# Side-chain replacements in a minibinder against outer kinetochore protein DAD2

Target, DAD2 from Peronosporaceae: MEGEDAAEEELRLLEAMGSVSTAMQQFNQVLAKLNRQTVELSKELGTAERQLNALYLPFQAAIYAMQSSSDRRRTTLSVPTVTAVATPDAQRTEL

Starting binder: SSEQQATARLAIKLVRNAISQVEDVIALLQDMIAKLEAQGGGGEIEKVKKKYRKLLKKLKKMLADLKAQEGALKKHLDIKIFKDALVDIINNN

Predicted starting complex, target first:
């Protein structure tokens, strides 16, 4: 009687653990899909950021150049502000 | 995107199902251990109880891990909803 009850309960445990295994497999499959989608989105956002930086920075530098040129024309006969320019070993960029 | 949100919602549904299934196994195993406790001590009974308690410990760790993943998935979905709404505002302005 108890041996038969113990064997029946072990079968129920095995069946329940089989159900857990199936549920875990289904979850893991969808989680892998979600992780792939997340990686692809991160790559797309990084590309968009780089494209915006490539567009925005040159545009902003052009605005500064136009503003600086306009200011120099308005400042007649004034001593211009001198900006140091250096090359190679310590790089500086003048825009 | 709505596809990424749908995948996240499905993952949350499936992890909740897995949590429920693990909780059912834990309850069954605790009942089996309780029946062995009622039978009293013997060398063979103590070996079986030790085996089931070791399995119970592993299942409780699995449950804690699944609950942590459910929490992380809910936060991930919330972030996705916010990012999608922000992009929508930018594109419509």

All structures and effects on binding were predicted from computer-generated models, and none was measured.

## 1. L59Y

Replacing L59 with tyrosine in the binder's second helix improved predicted binding. The leucine had made no consistent contact, whereas the tyrosine lay against target M17 and V20. Its longer, aromatic side chain probably bridged a gap to this hydrophobic patch. Although binder Q21 lost contact with target S19, binder V87 gained one with target L45. The variant became the parent sequence.

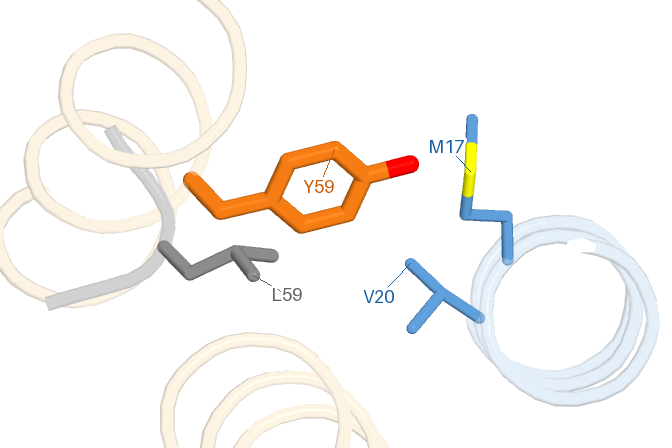
L59Y beside target M17 and V20, with the old side chain gray, the new one orange and target residues blue. Here and below, any dashes link polar atoms that lie close in one sampled model; a bond that most other predictions lack is treated as absent in the text.

## 2. E3N

E3N, at the start of the binder's first helix, left predicted binding essentially unchanged. Glutamate had only grazed target K33 and Q37, and asparagine grazed Q37 alone, so the negative charge apparently contributed little in this setting. The parent sequence was kept.

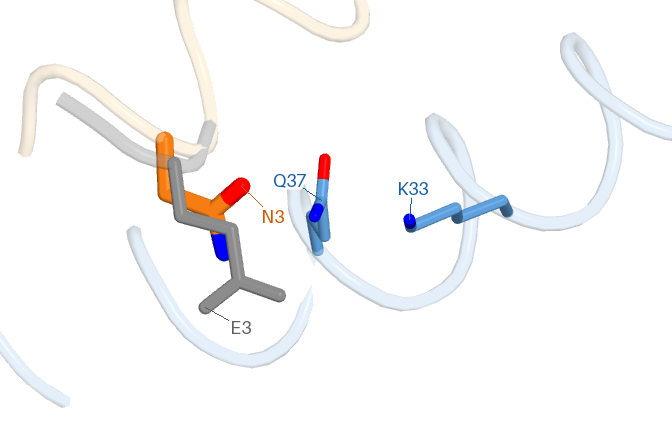
E3N with target K33 and Q37.

## 3. T7L

The first-helix replacement T7L made no appreciable difference to predicted binding and was not retained. Threonine had contacted target K33, L34 and Q37, hydrogen-bonding to the last. Leucine lost that bond but also reached target V30, while binder H76 lost its hydrogen bond to target T38. Added nonpolar contact may have offset the polar losses.

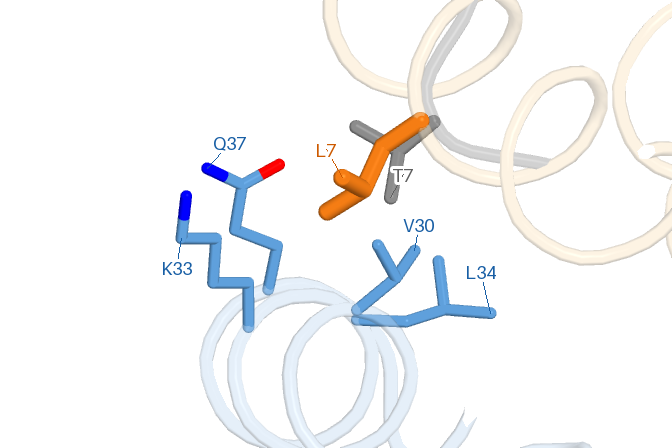
T7L with target V30, K33, L34 and Q37, the old binder overlaid on the new pose.

## 4. A18L

With A18L, midway along the first helix, predicted binding stayed about level. Alanine had scarcely reached target A23 and M24, while leucine rested against both, plus V20 and F27. Nearby contacts shifted, and binder L66 lost target F27, so the extra bulk may have merely redistributed the packing. The parent sequence kept alanine.

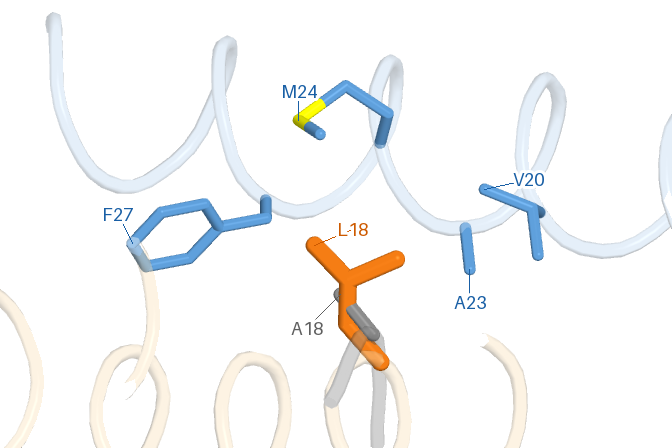
A18L among target V20, A23, M24 and F27.

## 5. A11L and M32A

Combining A11L and M32A in the first helix made predicted binding far weaker, and both were discarded. Binder A11 had sat just within reach of target F27, V30 and L34, and binder M32 had lain against target E9 and L13. The variant could not be placed reliably on the target. Crowding at position 11 and lost packing at position 32 were both plausible causes, but this pair could not separate them.

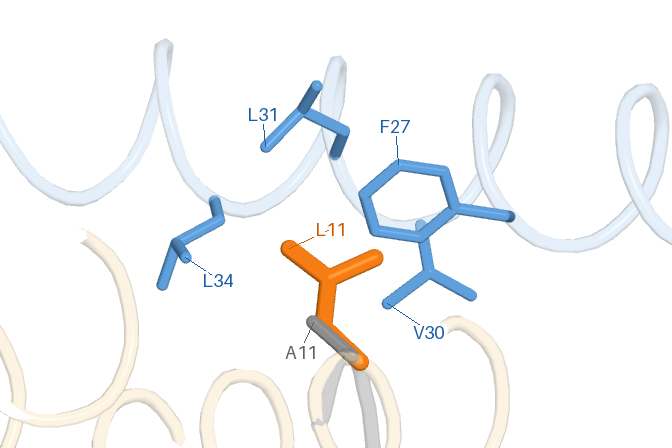
A11L with target F27, V30, L31 and L34, the variant overlaid on the earlier design's pose.

## 6. Y59F

Y59F, in the second helix, gave a poorer predicted binder, so tyrosine stayed. Phenylalanine met the same target residues, M17 and V20, and the contacts therefore did not explain the loss. Because these side chains differ only by a hydroxyl, that group presumably mattered, although no hydrogen bond from it to the target was identified.

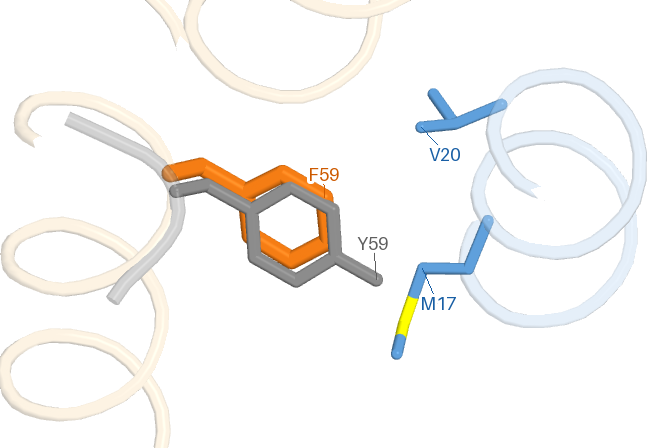
Y59F beside target M17 and V20.

## 7. A11F

The modelled interface deteriorated sharply with A11F alone, which was rejected. Alanine had lightly touched target F27, V30 and L34, but with phenylalanine no dependable binding arrangement emerged. The first helix probably passed too close to the target here to admit a large side chain, an inference that also fitted the variant containing A11L.

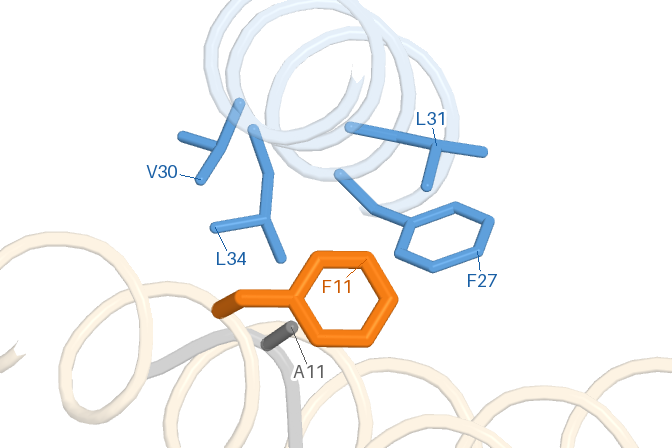
A11F with target F27, V30, L31 and L34.

## 8. E3R

Reversing a first-helix charge with E3R reduced predicted binding, and glutamate was kept. Arginine only brushed target Q37, no longer reaching K33, and distant binder K83 lost contact with target L41. Since neutral asparagine had been tolerated, the cost more likely came from adding positive charge or bulk near target K33 than from removing the acid.

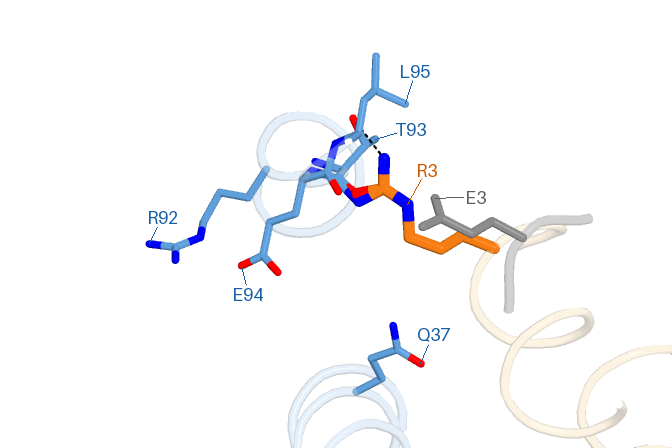
E3R with target Q37, R92, T93, E94 and L95, the old binder overlaid on the new pose.

## 9. Q21R and V48R

Q21R in the first helix and V48R in the second together made predicted binding stronger. Binder R21 kept glutamine's contact with target V20 and added S19. Binder R48 just reached target A6, where valine had had no stable partner, and binder Y52 gained packing against target E10. Arginine's length may have helped, as may its charge near the target's acidic N-terminal region, but neither replacement was tested alone. Both entered the parent sequence.

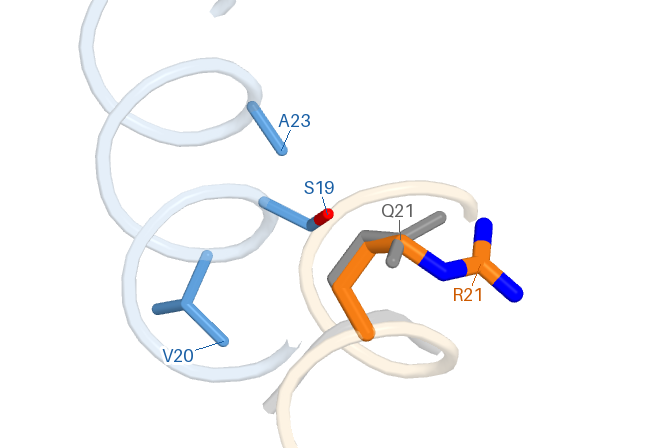
Q21R with target S19, V20 and A23.

## 10. L73W

L73W, in the second helix, produced a far poorer predicted binder and was dropped. Leucine had rested on target F27, whereas tryptophan contacted L31 and L34 instead. The bulky indole probably could not fit leucine's place beside F27, and its new hydrophobic contacts did not appear to compensate.

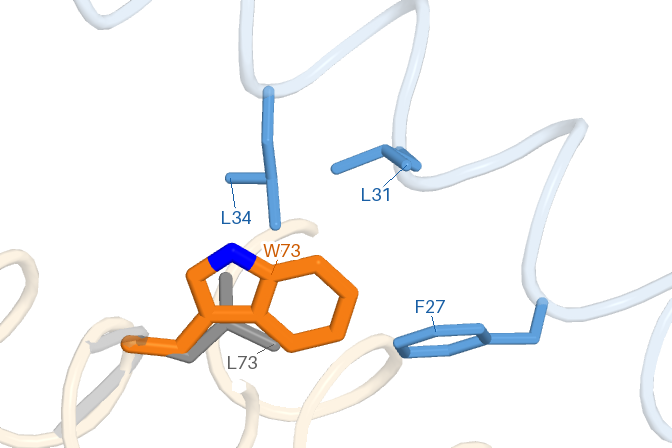
L73W with target F27, L31 and L34, the old binder overlaid on the new pose.

## 11. V15G and L66M

Predicted binding was weaker when first-helix V15G was paired with second-helix L66M, and neither was kept. Both original side chains had pressed against target F27. Glycine hardly reached it, and methionine retained only the contact with target M24. Looser packing around F27, or glycine's low helix propensity, could have been responsible, but each replacement's share remained unknown.

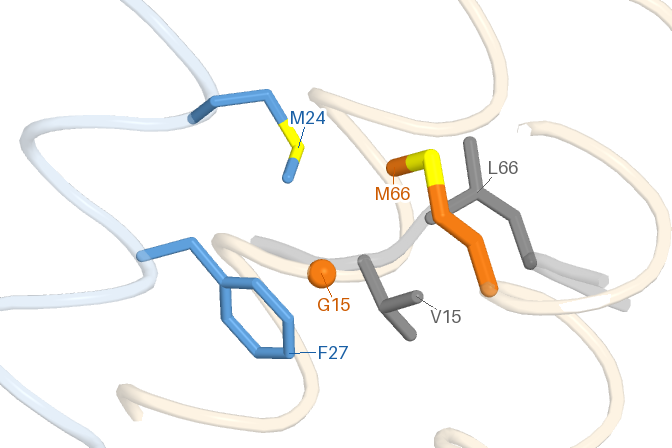
V15G and L66M with target M24 and F27.

## 12. L14A

Shortening a first-helix side chain with L14A left predicted binding much as before. Leucine had covered target Q26, F27 and V30, while alanine held only F27, and binder L10 also lost target V30. This suggested that these contacts with Q26 and V30 were dispensable. The parent sequence retained L14.

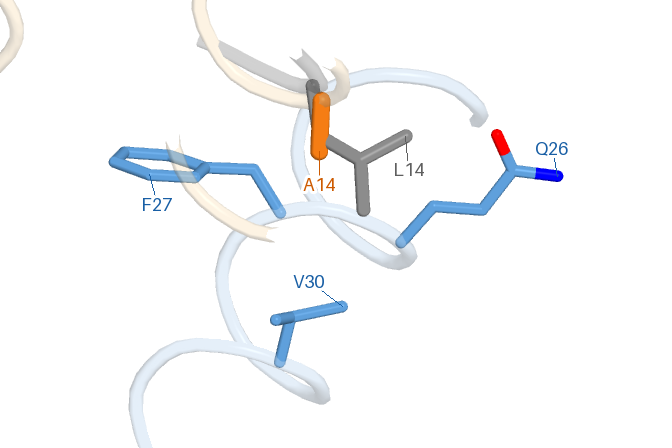
L14A with target Q26, F27 and V30.

## 13. V25L

The modelled interface neither improved nor deteriorated with V25L in the first helix, so valine remained. Leucine preserved the contacts with target A16 and M17 and added V20, but binder Y59 lost its own contact with that valine. One side chain seemed simply to have taken over surface from another.

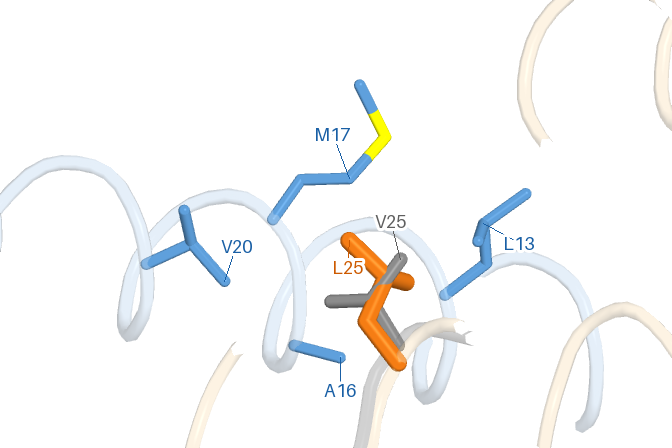
V25L with target L13, A16, M17 and V20, the old binder overlaid on the new pose.

## 14. L10E

L10E, also in the first helix, gave a comparable predicted binder and was not adopted. Glutamate lay against target V30 as leucine had. Its methylene groups could plausibly supply that contact while the carboxylate faced solvent, as often happens at an interface edge.

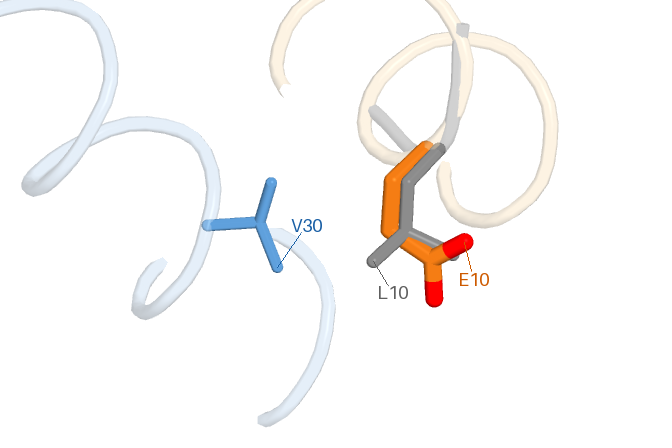
L10E with target V30, the old binder overlaid on the new pose.

## 15. L66Y

Predicted binding was effectively unchanged by L66Y in the second helix. Leucine and tyrosine both contacted target M24 and F27, so the site appeared to accommodate a ring without offering it new partners. Leucine stayed in the parent sequence.

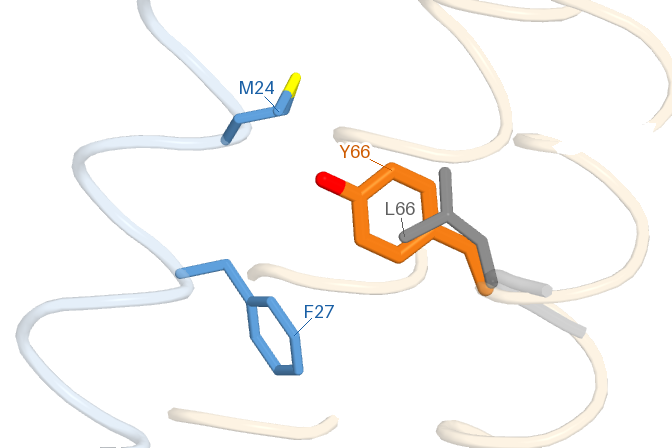
L66Y beside target M24 and F27.

## 16. K80V

The modelled interface improved with K80V, farther along the second helix. Lysine had only skimmed target T38, whereas valine settled against L41, probably a better match for a compact nonpolar side chain. Elsewhere, binder E3 gained a salt bridge to target K33, and target E44 gained a hydrogen bond from binder Q4 and packing from binder K83, although binder A8 lost target L34. Some of the benefit may thus have been indirect. This variant became the parent sequence.

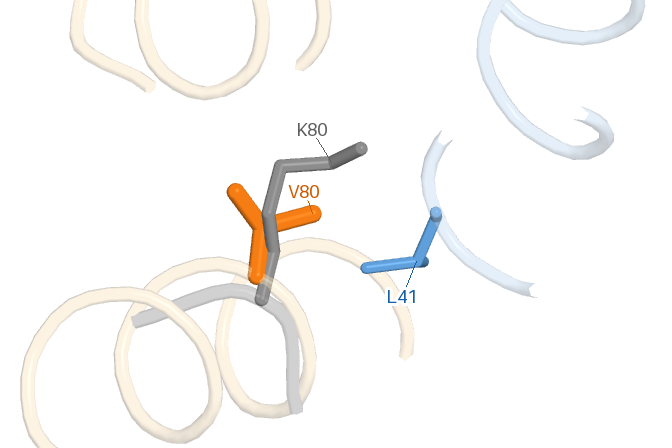
K80V with target L41, the old binder overlaid on the new pose.

## 17. I90M

Near the end of the second helix, I90M had no clear effect on predicted binding and was not carried forward. Methionine kept isoleucine's contacts with target A48 and Q51 but lost L52, as did binder L86. Packing against target L52 therefore seemed to contribute little.

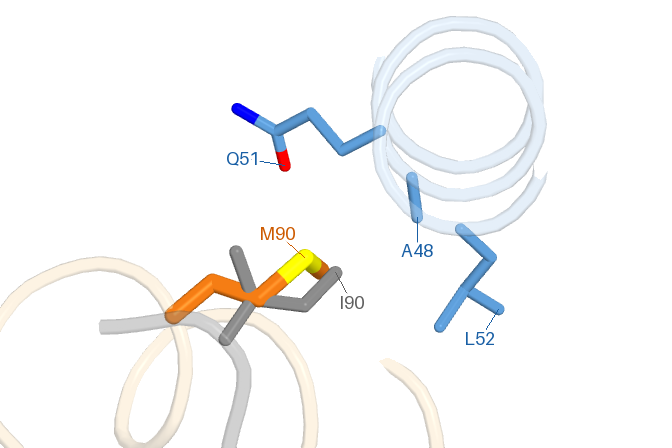
I90M with target A48, Q51 and L52.

## 18. A18N and R21K

Together, the first-helix replacements A18N and R21K left predicted binding about the same, and neither was adopted. Alanine had contacted target A23, while asparagine met both A23 and M24 and hydrogen-bonded to their backbone. Lysine hydrogen-bonded to target S19 and exchanged arginine's contact with V20 for A23. Binder Y52 and L66 lost packing against target E10 and F27, respectively. Those losses, and the cost of removing water from polar groups, may have cancelled the new bonds.

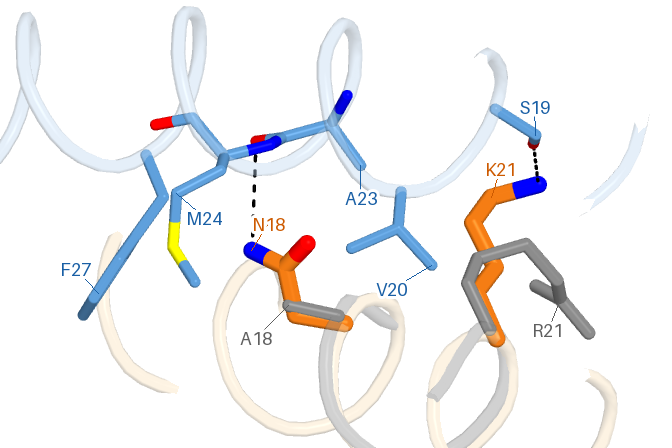
A18N and R21K with target S19, V20, A23, M24 and F27.

## The best design and what the predictions favored

The best design was variant 16, which carried Q21R, V48R, L59Y and K80V and was a far better predicted binder than the start.

Its sequence: SSEQQATARLAIKLVRNAISRVEDVIALLQDMIAKLEAQGGGGEIEKRKKKYRKLLKKYKKMLADLKAQEGALKKHLDIVIFKDALVDIINNN

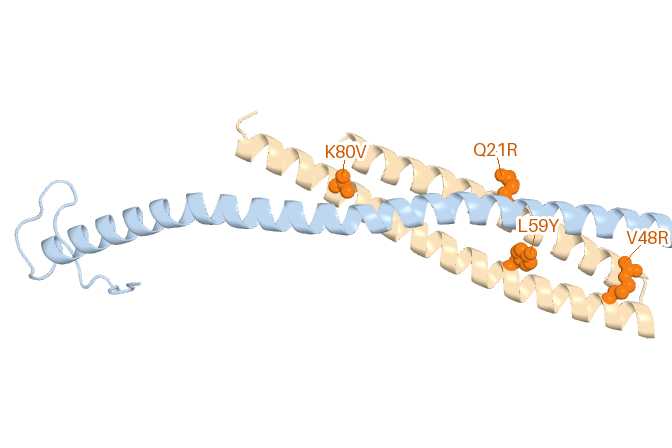
The final complex, with the target pale blue, the binder pale orange and side chains that differ from the start as orange spheres.

The predictions favored two binder helices covering a long hydrophobic stripe on the helical target. The clearest preferences were tyrosine at binder position 59, against target M17 and V20, and nonpolar valine at 80, against target L41. Arginines at binder positions 21 and 48 were favored as a pair.

Target F27 appeared central, surrounded by aliphatic side chains at binder positions 14, 15, 66 and 73. Binder V22, V25, L28, L29 and M32 continued the nonpolar surface toward target L13. Complementary charges flanked it, with binder E3, K35, K51 and K83 pairing with target K33, E9, E10 and E44, respectively, though the three lysines were never varied.

The predictions favored keeping binder position 11 small and avoiding tryptophan at 73, arginine at 3, phenylalanine in place of Y59, and V15G combined with L66M. Binder positions 7, 10, 14, 18, 25 and 90 tolerated the replacements tried, but extra contacts there, accompanied by losses elsewhere, brought no stronger predicted binding.